Mutating a minibinder against an Anaerolineae SRPBCC family protein

The target is an SRPBCC family protein from Anaerolineae.

Target sequence: MPVAEHKVMINRSASDVYRFVADFGNNPKWQPPSVSLEKAGKVKIGDMVVGKQRILGQMRHVNADVVDISPNQKLIYTGVMGSYTFRTTYAFNFSGSGGTEVSMSTDVRIPWFYFFMRPFVMSGLKNQIVTSLENLKEYLEGRRDLAG

Starting binder: DIFDYLRRKLDELERRIGRDDDEFLRRFFRLARILLALIRRNAGDPEAAREILRLMERLGEIGERFERERRRRRRQ

Predicted complex (target, then binder):
């Protein structure tokens, strides 16, 4: 089963999209209720992110560290959600047509003894990522003052 | 079919781990197959399917703890 991932094209510059996403104070504006990741302001490498994530219909505790940032290009955090170790990668790629391709992917390490849970966990995470990125696109494309 | 794939993977896991002829492991894999079949049968009822998945997750956690404890005892 591959990683949980989705991509959207957003008609905004990579700089604008990245700055919005990297400021976790914005999360309530676009993330669904099944995801609650908190950090005041713009994230930096080494920052701790805490919150909750719905997995199999239950909110599970999340504790993660921001491990990689390339401004306007990439944001990566890794940690635990419930019993699972995870890594989430955002990528922001400039489009030749003036927009930004935003991808979000999450991979989860499920203990070997019950690896059969992976497709169900990943399917739920995929649905959340799709909702998040589609909300992000709608929010940013609907706000004229963010377009520059 | 994802359920047939997962059942085959459960069979593979049992062959690798169950070689010690352990009663707990035999019951573990039997219950895991039953729960997987129940998830498939209840796919049209999302809440029921999620409850069965959570039971299967619990079973997996128990199995992992048991296997870690067995390995530790063998080293001692």

Every structure and every change in binding here is a computed prediction, not a measurement.

Step 1 makes L53I and R54Q in binder helix 3. L53 rests against target L56, M117 and F120, while R54 touches target Q58 and hydrogen bonds to the L56 backbone. The predicted verdict is neutral, so the starting design remains the parent, the best so far on which mutations are made. I53 loses target M117, but Q54 keeps both contacts, suggesting they need no positive charge.

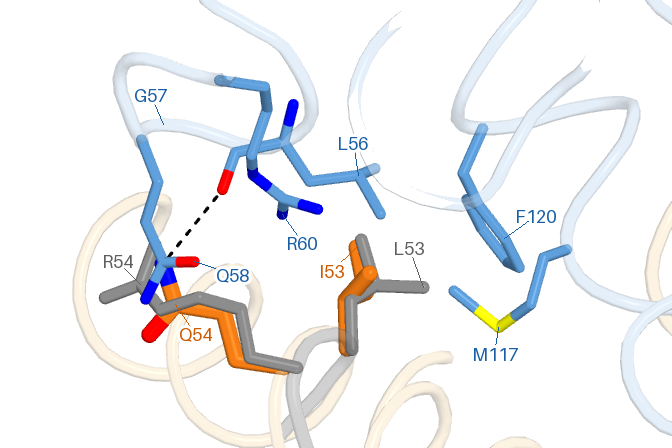
L53I and R54Q near target L56, Q58, M117 and F120, with old side chains gray, new ones orange and target residues blue. Here and below, any dashes link polar atoms that lie close in one sampled model; some don't hold up in repeat predictions, and the text doesn't count them.

Step 2 puts K9R and L13Y into helix 1, where K9 meets target F115 and L13 meets target W112, F113 and F115. Predicted affinity shows no real departure from the parent, which stays. R9 keeps its contact and Y13 loses target F113, while small gains and losses elsewhere may cancel.

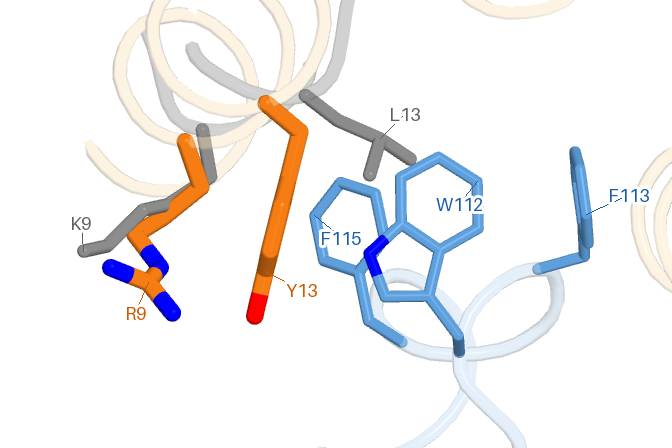
K9R and L13Y beside target W112, F113 and F115.

Step 3 is L25K, replacing a helix 2 leucine that lies against target F113. This variant gives a predicted affinity gain and becomes the parent. K25 only grazes target W112, but the binder shifts: its F28 and F29 reach target W112, its A32 reaches target F116, and helix 1 gives up contacts with target F116 and P119. The benefit probably comes from this reseating of helix 2.

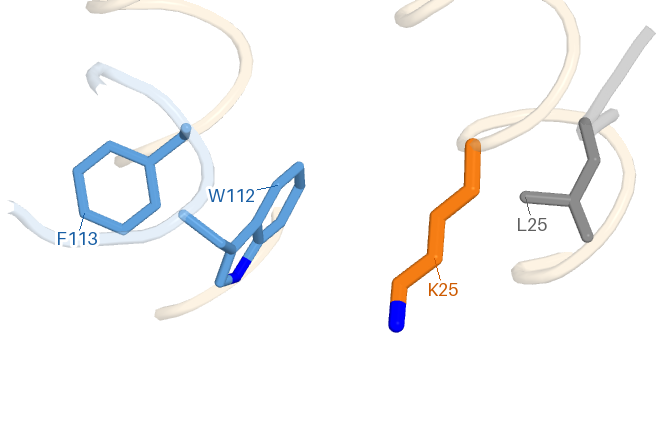
L25K beside target W112 and F113.

Step 4 is E67Q in helix 3. E67 hydrogen bonds to target W112 and leans on both it and F113. In the model, this mutation strongly disfavors binding. No reliable complex emerges, so I can only infer that the charged carboxylate is a better partner for the indole NH than an amide is.

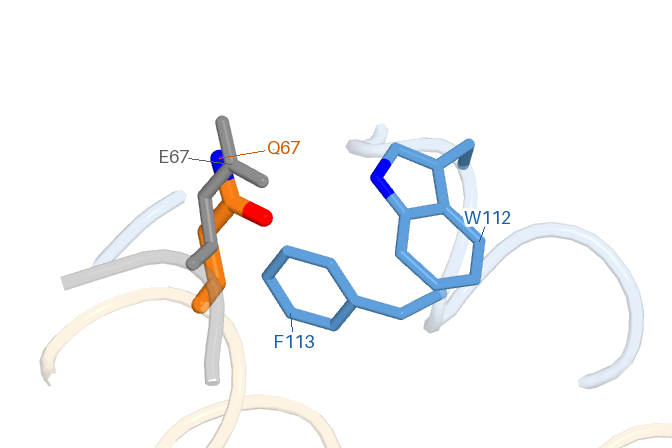
E67Q with target W112 and F113.

Step 5 combines F28V and G60N. F28 in helix 2 contacts target W112, F113 and F116, while G60 in helix 3 brushes target F113, Y114 and F116. With both engineered in, the target is expected to find the binder a far looser partner. Its placement is uncertain, and either losing the ring or crowding the glycine site could be responsible.

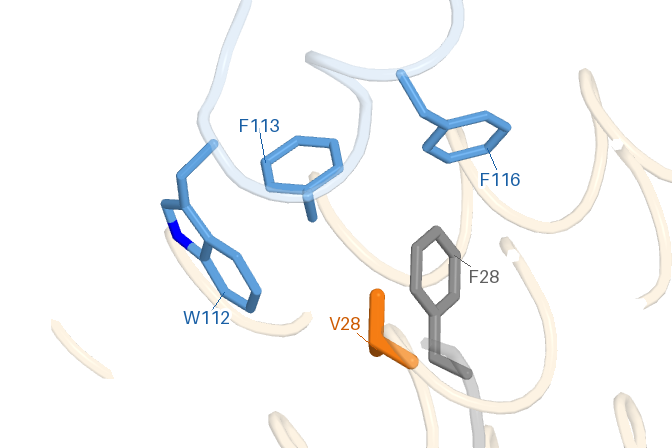
F28V with target W112, F113 and F116.

Step 6 pairs F28Y, on that same ring, with E64L in helix 3, where E64 hydrogen bonds to target S83 and touches F113. The predicted outcome is a large loss of binding, with no dependable pose. Leucine cannot make that hydrogen bond and the tyrosine hydroxyl may fit poorly, but I cannot separate the two.

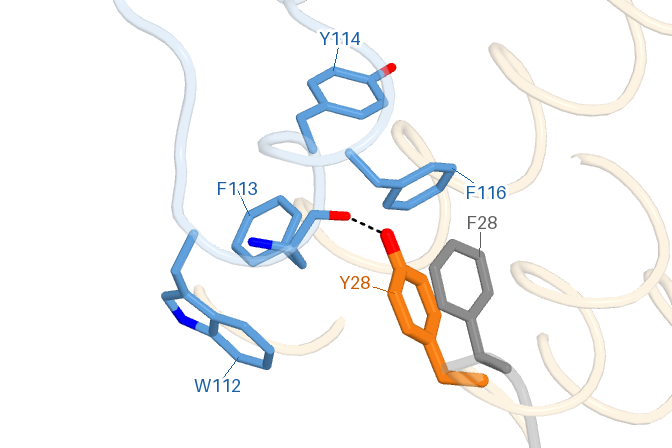
F28Y among target W112, F113, Y114 and F116.

Step 7 tries F28M alone, replacing the ring that spans target W112, F113 and F116. The computed verdict is a large loss. M28 retains only target W112, which suggests that a flexible chain cannot bridge these aromatics as a flat ring does.

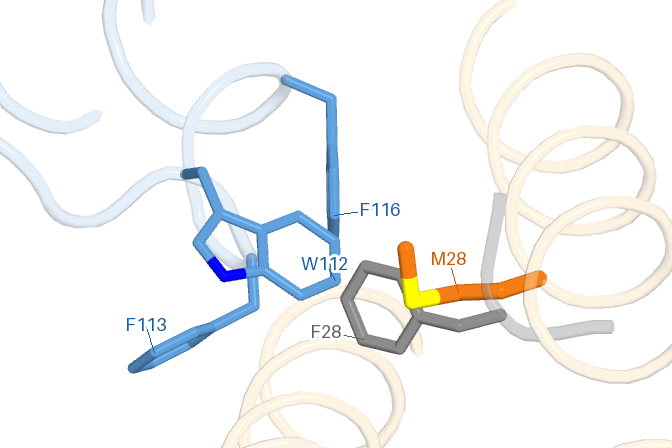
F28M with target W112, F113 and F116.

Step 8 is G60V, at the glycine that skims target F113, Y114 and F116. Predicted affinity declines steeply from the parent, and the binder finds no convincing placement. Helix 3 probably runs too close to the target loop here to fit a branched side chain.

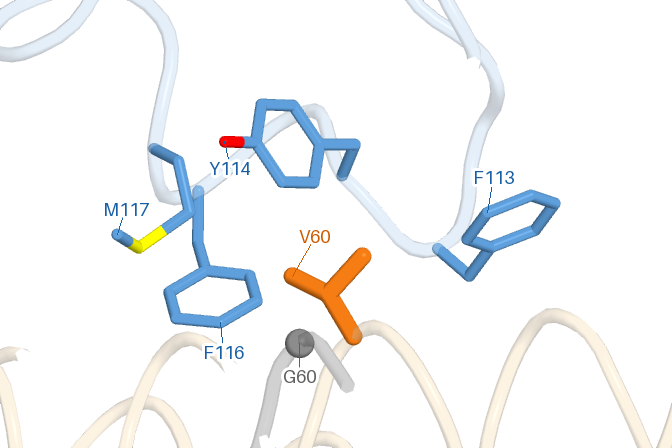
G60V near target F113, Y114, F116 and M117.

Step 9 makes I39Y in helix 2 and L53F in helix 3, where both old residues contact target F120. The variant shows a predicted affinity gain, and both mutations join K25 in the parent. Each new ring keeps target F120, and F53 also reaches target M117. Larger aromatics plausibly cover this hydrophobic patch better, though neither can take the credit alone.

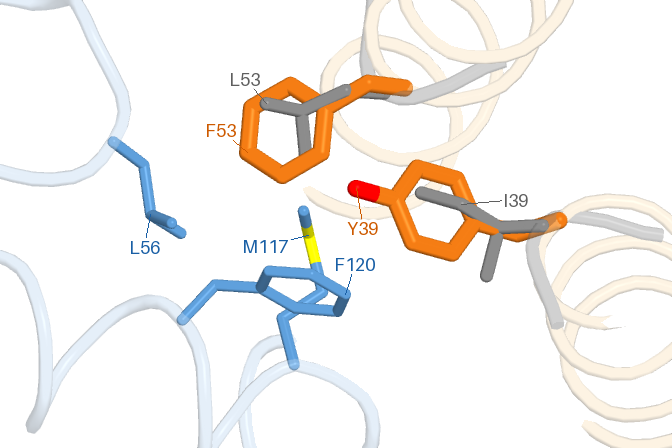
I39Y and L53F around target L56, M117 and F120.

Step 10 combines A32W and G60E. A32 in helix 2 sits against target F116, and G60 still skims target F113, Y114 and F116. Together these mutations are predicted to disfavor binding heavily. There is no trustworthy pose to inspect, but both add bulk where space looks tight, and glutamate brings a charge among aromatic rings.

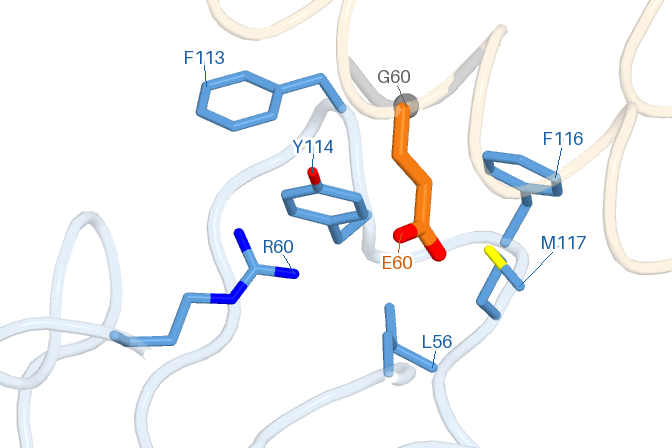
G60E, with the variant laid onto the parent's pose, near target R60, F113, Y114 and F116.

Step 11 makes Y39E and E64D. Y39 touches target F120, while E64 in this parent forms a salt bridge with target R60 besides its S83 and F113 contacts. With these mutations, the target should meet a much looser partner, according to the prediction. The pose is unresolved. Aspartate may be too short for the polar contacts, and glutamate is a poor match for a phenyl ring.

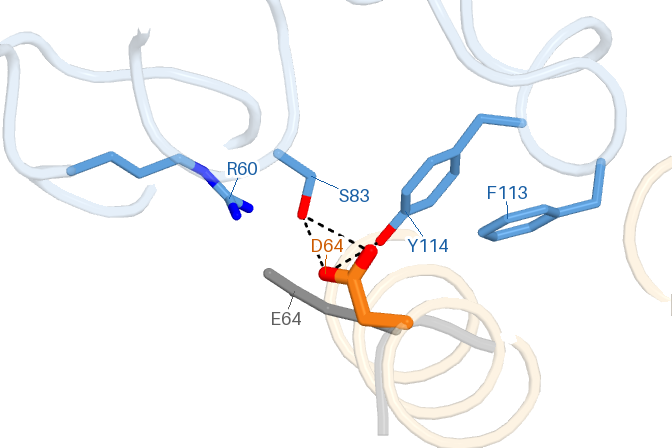
E64D with target R60, S83, F113 and Y114.

Step 12 is A32G, removing the methyl group that meets target F116. The modelled outcome is a large loss of binding. G32 hardly reaches that ring, binder L36 leaves it too, and binder E61 loses its hydrogen bond to target Q58. The methyl probably fills a small gap, and glycine may also loosen the helix.

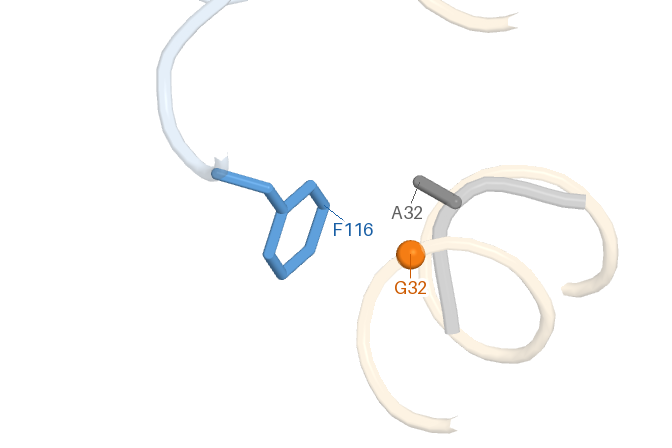
A32G beside target F116.

Step 13 pairs F28H with R54A. F28 spans its three target aromatics, while R54 now has no persistent target contact. The predicted verdict is neutral, and the parent is kept. H28 still touches target W112, F113 and F116, supporting the idea that a flat ring matters more here than hydrophobicity alone.

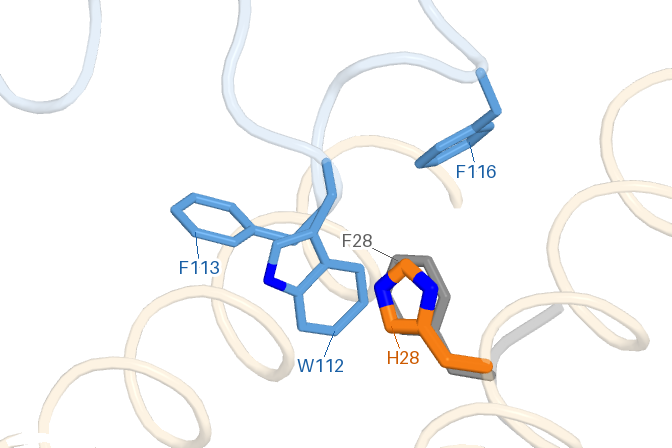
F28H with target W112, F113 and F116.

Step 14 repeats F28M and adds L59Y in helix 3, where L59 contacts target F116. Computed affinity falls far below the parent's. Y59 hydrogen bonds to the target F113 backbone and touches F113, Y114 and F116, but M28 holds only F113, and binder F53 and M56 each lose a contact. The additions apparently cannot make up for the missing ring.

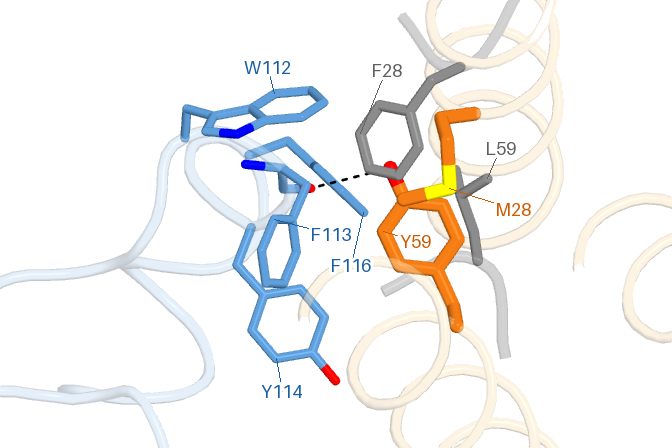
F28M and L59Y among target W112, F113, Y114 and F116.

Step 15 makes F28L and E64R, changing the bridging ring and the glutamate that engages target R60, S83 and F113. The variant gives a large predicted affinity loss. L28 keeps only target W112, and R64 only target F113. Reduced packing and a positive charge near target R60 may both contribute.

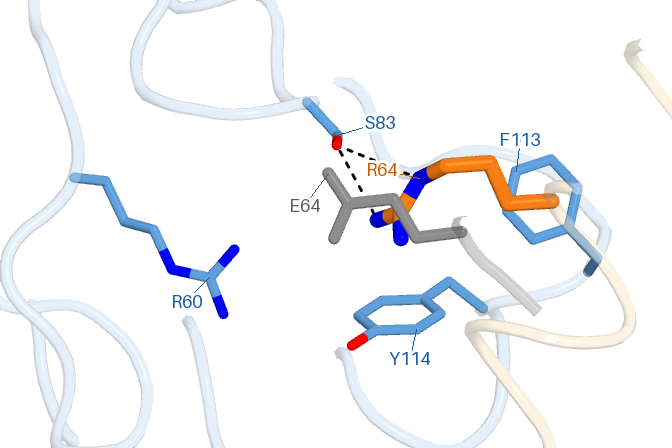
E64R with target R60, S83, F113 and Y114.

Step 16 combines Y39M, at the contact with target F120, and E64V, at the contact with target R60, S83 and F113. The pair sharply disfavors binding in the model, leaving no credible pose. Valine cannot supply the glutamate's polar bonds, which is a likely cause, although methionine's share is unknown.

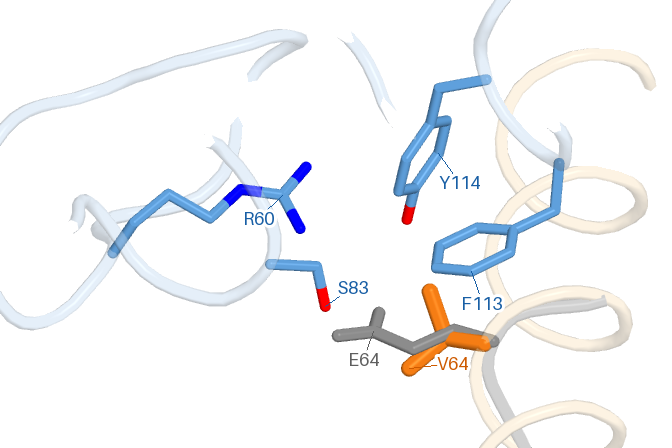
E64V, with the variant laid onto the parent's pose, near target R60, S83, F113 and Y114.

Step 17 makes F53L, at the ring on target M117 and F120, and E64Q, at the salt bridge to target R60. Built this way, the binder is predicted to be a far looser partner. L53 loses target M117, and Q64 loses target R60 and S83. Binder E57 picks up the salt bridge, apparently without compensating.

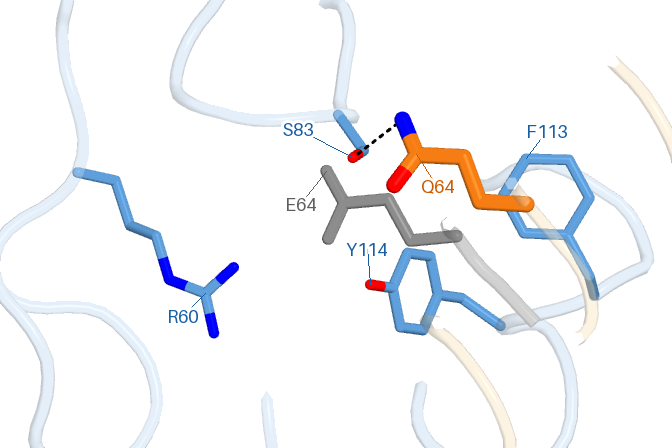
E64Q with target R60, S83, F113 and Y114.

Step 18 introduces K25W and E57W. K25 rests on target W112, while E57 in helix 3 only brushes target L56, G57, Y114 and M117. The predicted outcome is a large loss of binding. Yet W25 adds target F113, and W57 hydrogen bonds to the target I55 backbone and spreads over I55, L56, Q58, R60, Y84, Y114 and M117. The contacts do not readily explain the result, though binder F28, F53 and E61 each lose an interaction, so the bulk may disturb the fit.

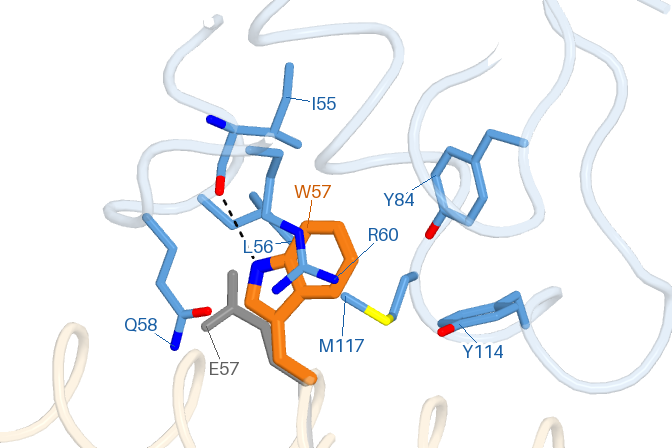
E57W, with the parent laid onto the new pose, among target I55, L56, Q58, R60, Y84, Y114 and M117.

Step 19 makes L36T and E57L. L36 in helix 2 contacts target F116, and E57 has the same glancing contacts as before. The predicted verdict is a gain, and this becomes the parent. T36 scarcely touches target F116, while L57 settles against target L56 and M117. A moderate hydrophobic side chain likely suits that spot better than a carboxylate, but neither mutation is tested alone.

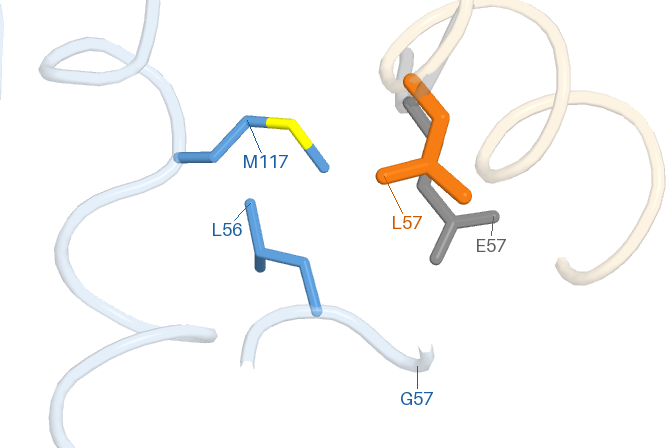
E57L beside target L56, G57 and M117.

The best design overall carries L25K, L36T, I39Y, L53F and E57L. It is predicted to bind far better than the start, with a confidently modelled interface.

Final binder: DIFDYLRRKLDELERRIGRDDDEFKRRFFRLARILTALYRRNAGDPEAAREIFRLMLRLGEIGERFERERRRRRRQ

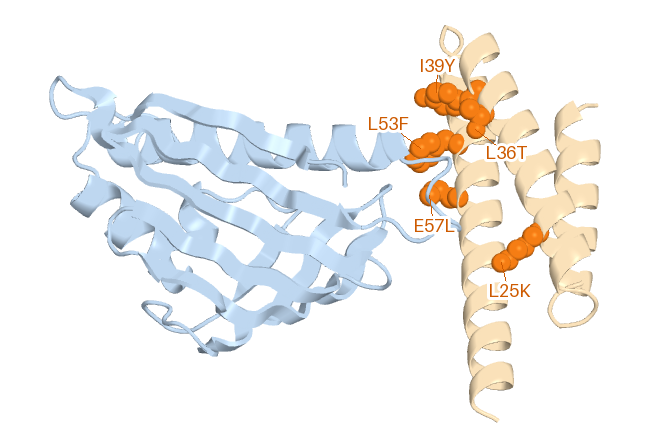
The whole final complex, with the target pale blue, the binder pale orange and side chains that differ from the start as orange spheres.

The predictions favor a binder whose helices 2 and 3 cover the target's hydrophobic W112, F113, F116, M117 and F120. Binder position 28 prefers a flat ring: phenylalanine, or histidine as seen alongside R54A. Alanine at 32 and glycine at 60 appear to allow a close approach. Aromatics at 39 and 53 are favored as a pair near target F120, as is leucine at 57 together with threonine at 36. Lysine at 25 seems to help by shifting the pose, and binder F29, M56, L59 and F66 complete the packing.

Among polar contacts, the predictions favor glutamate at 64 facing target R60 and at 67 facing target W112, with binder E61 hydrogen bonding to target Q58. Every variant changing E64 fares far worse, although each carries a second mutation. The models argue against non-aromatic side chains at 28, glycine at 32, bulk at 60, neutralizing 67, and paired tryptophans at 25 and 57, however many new contacts they appear to offer.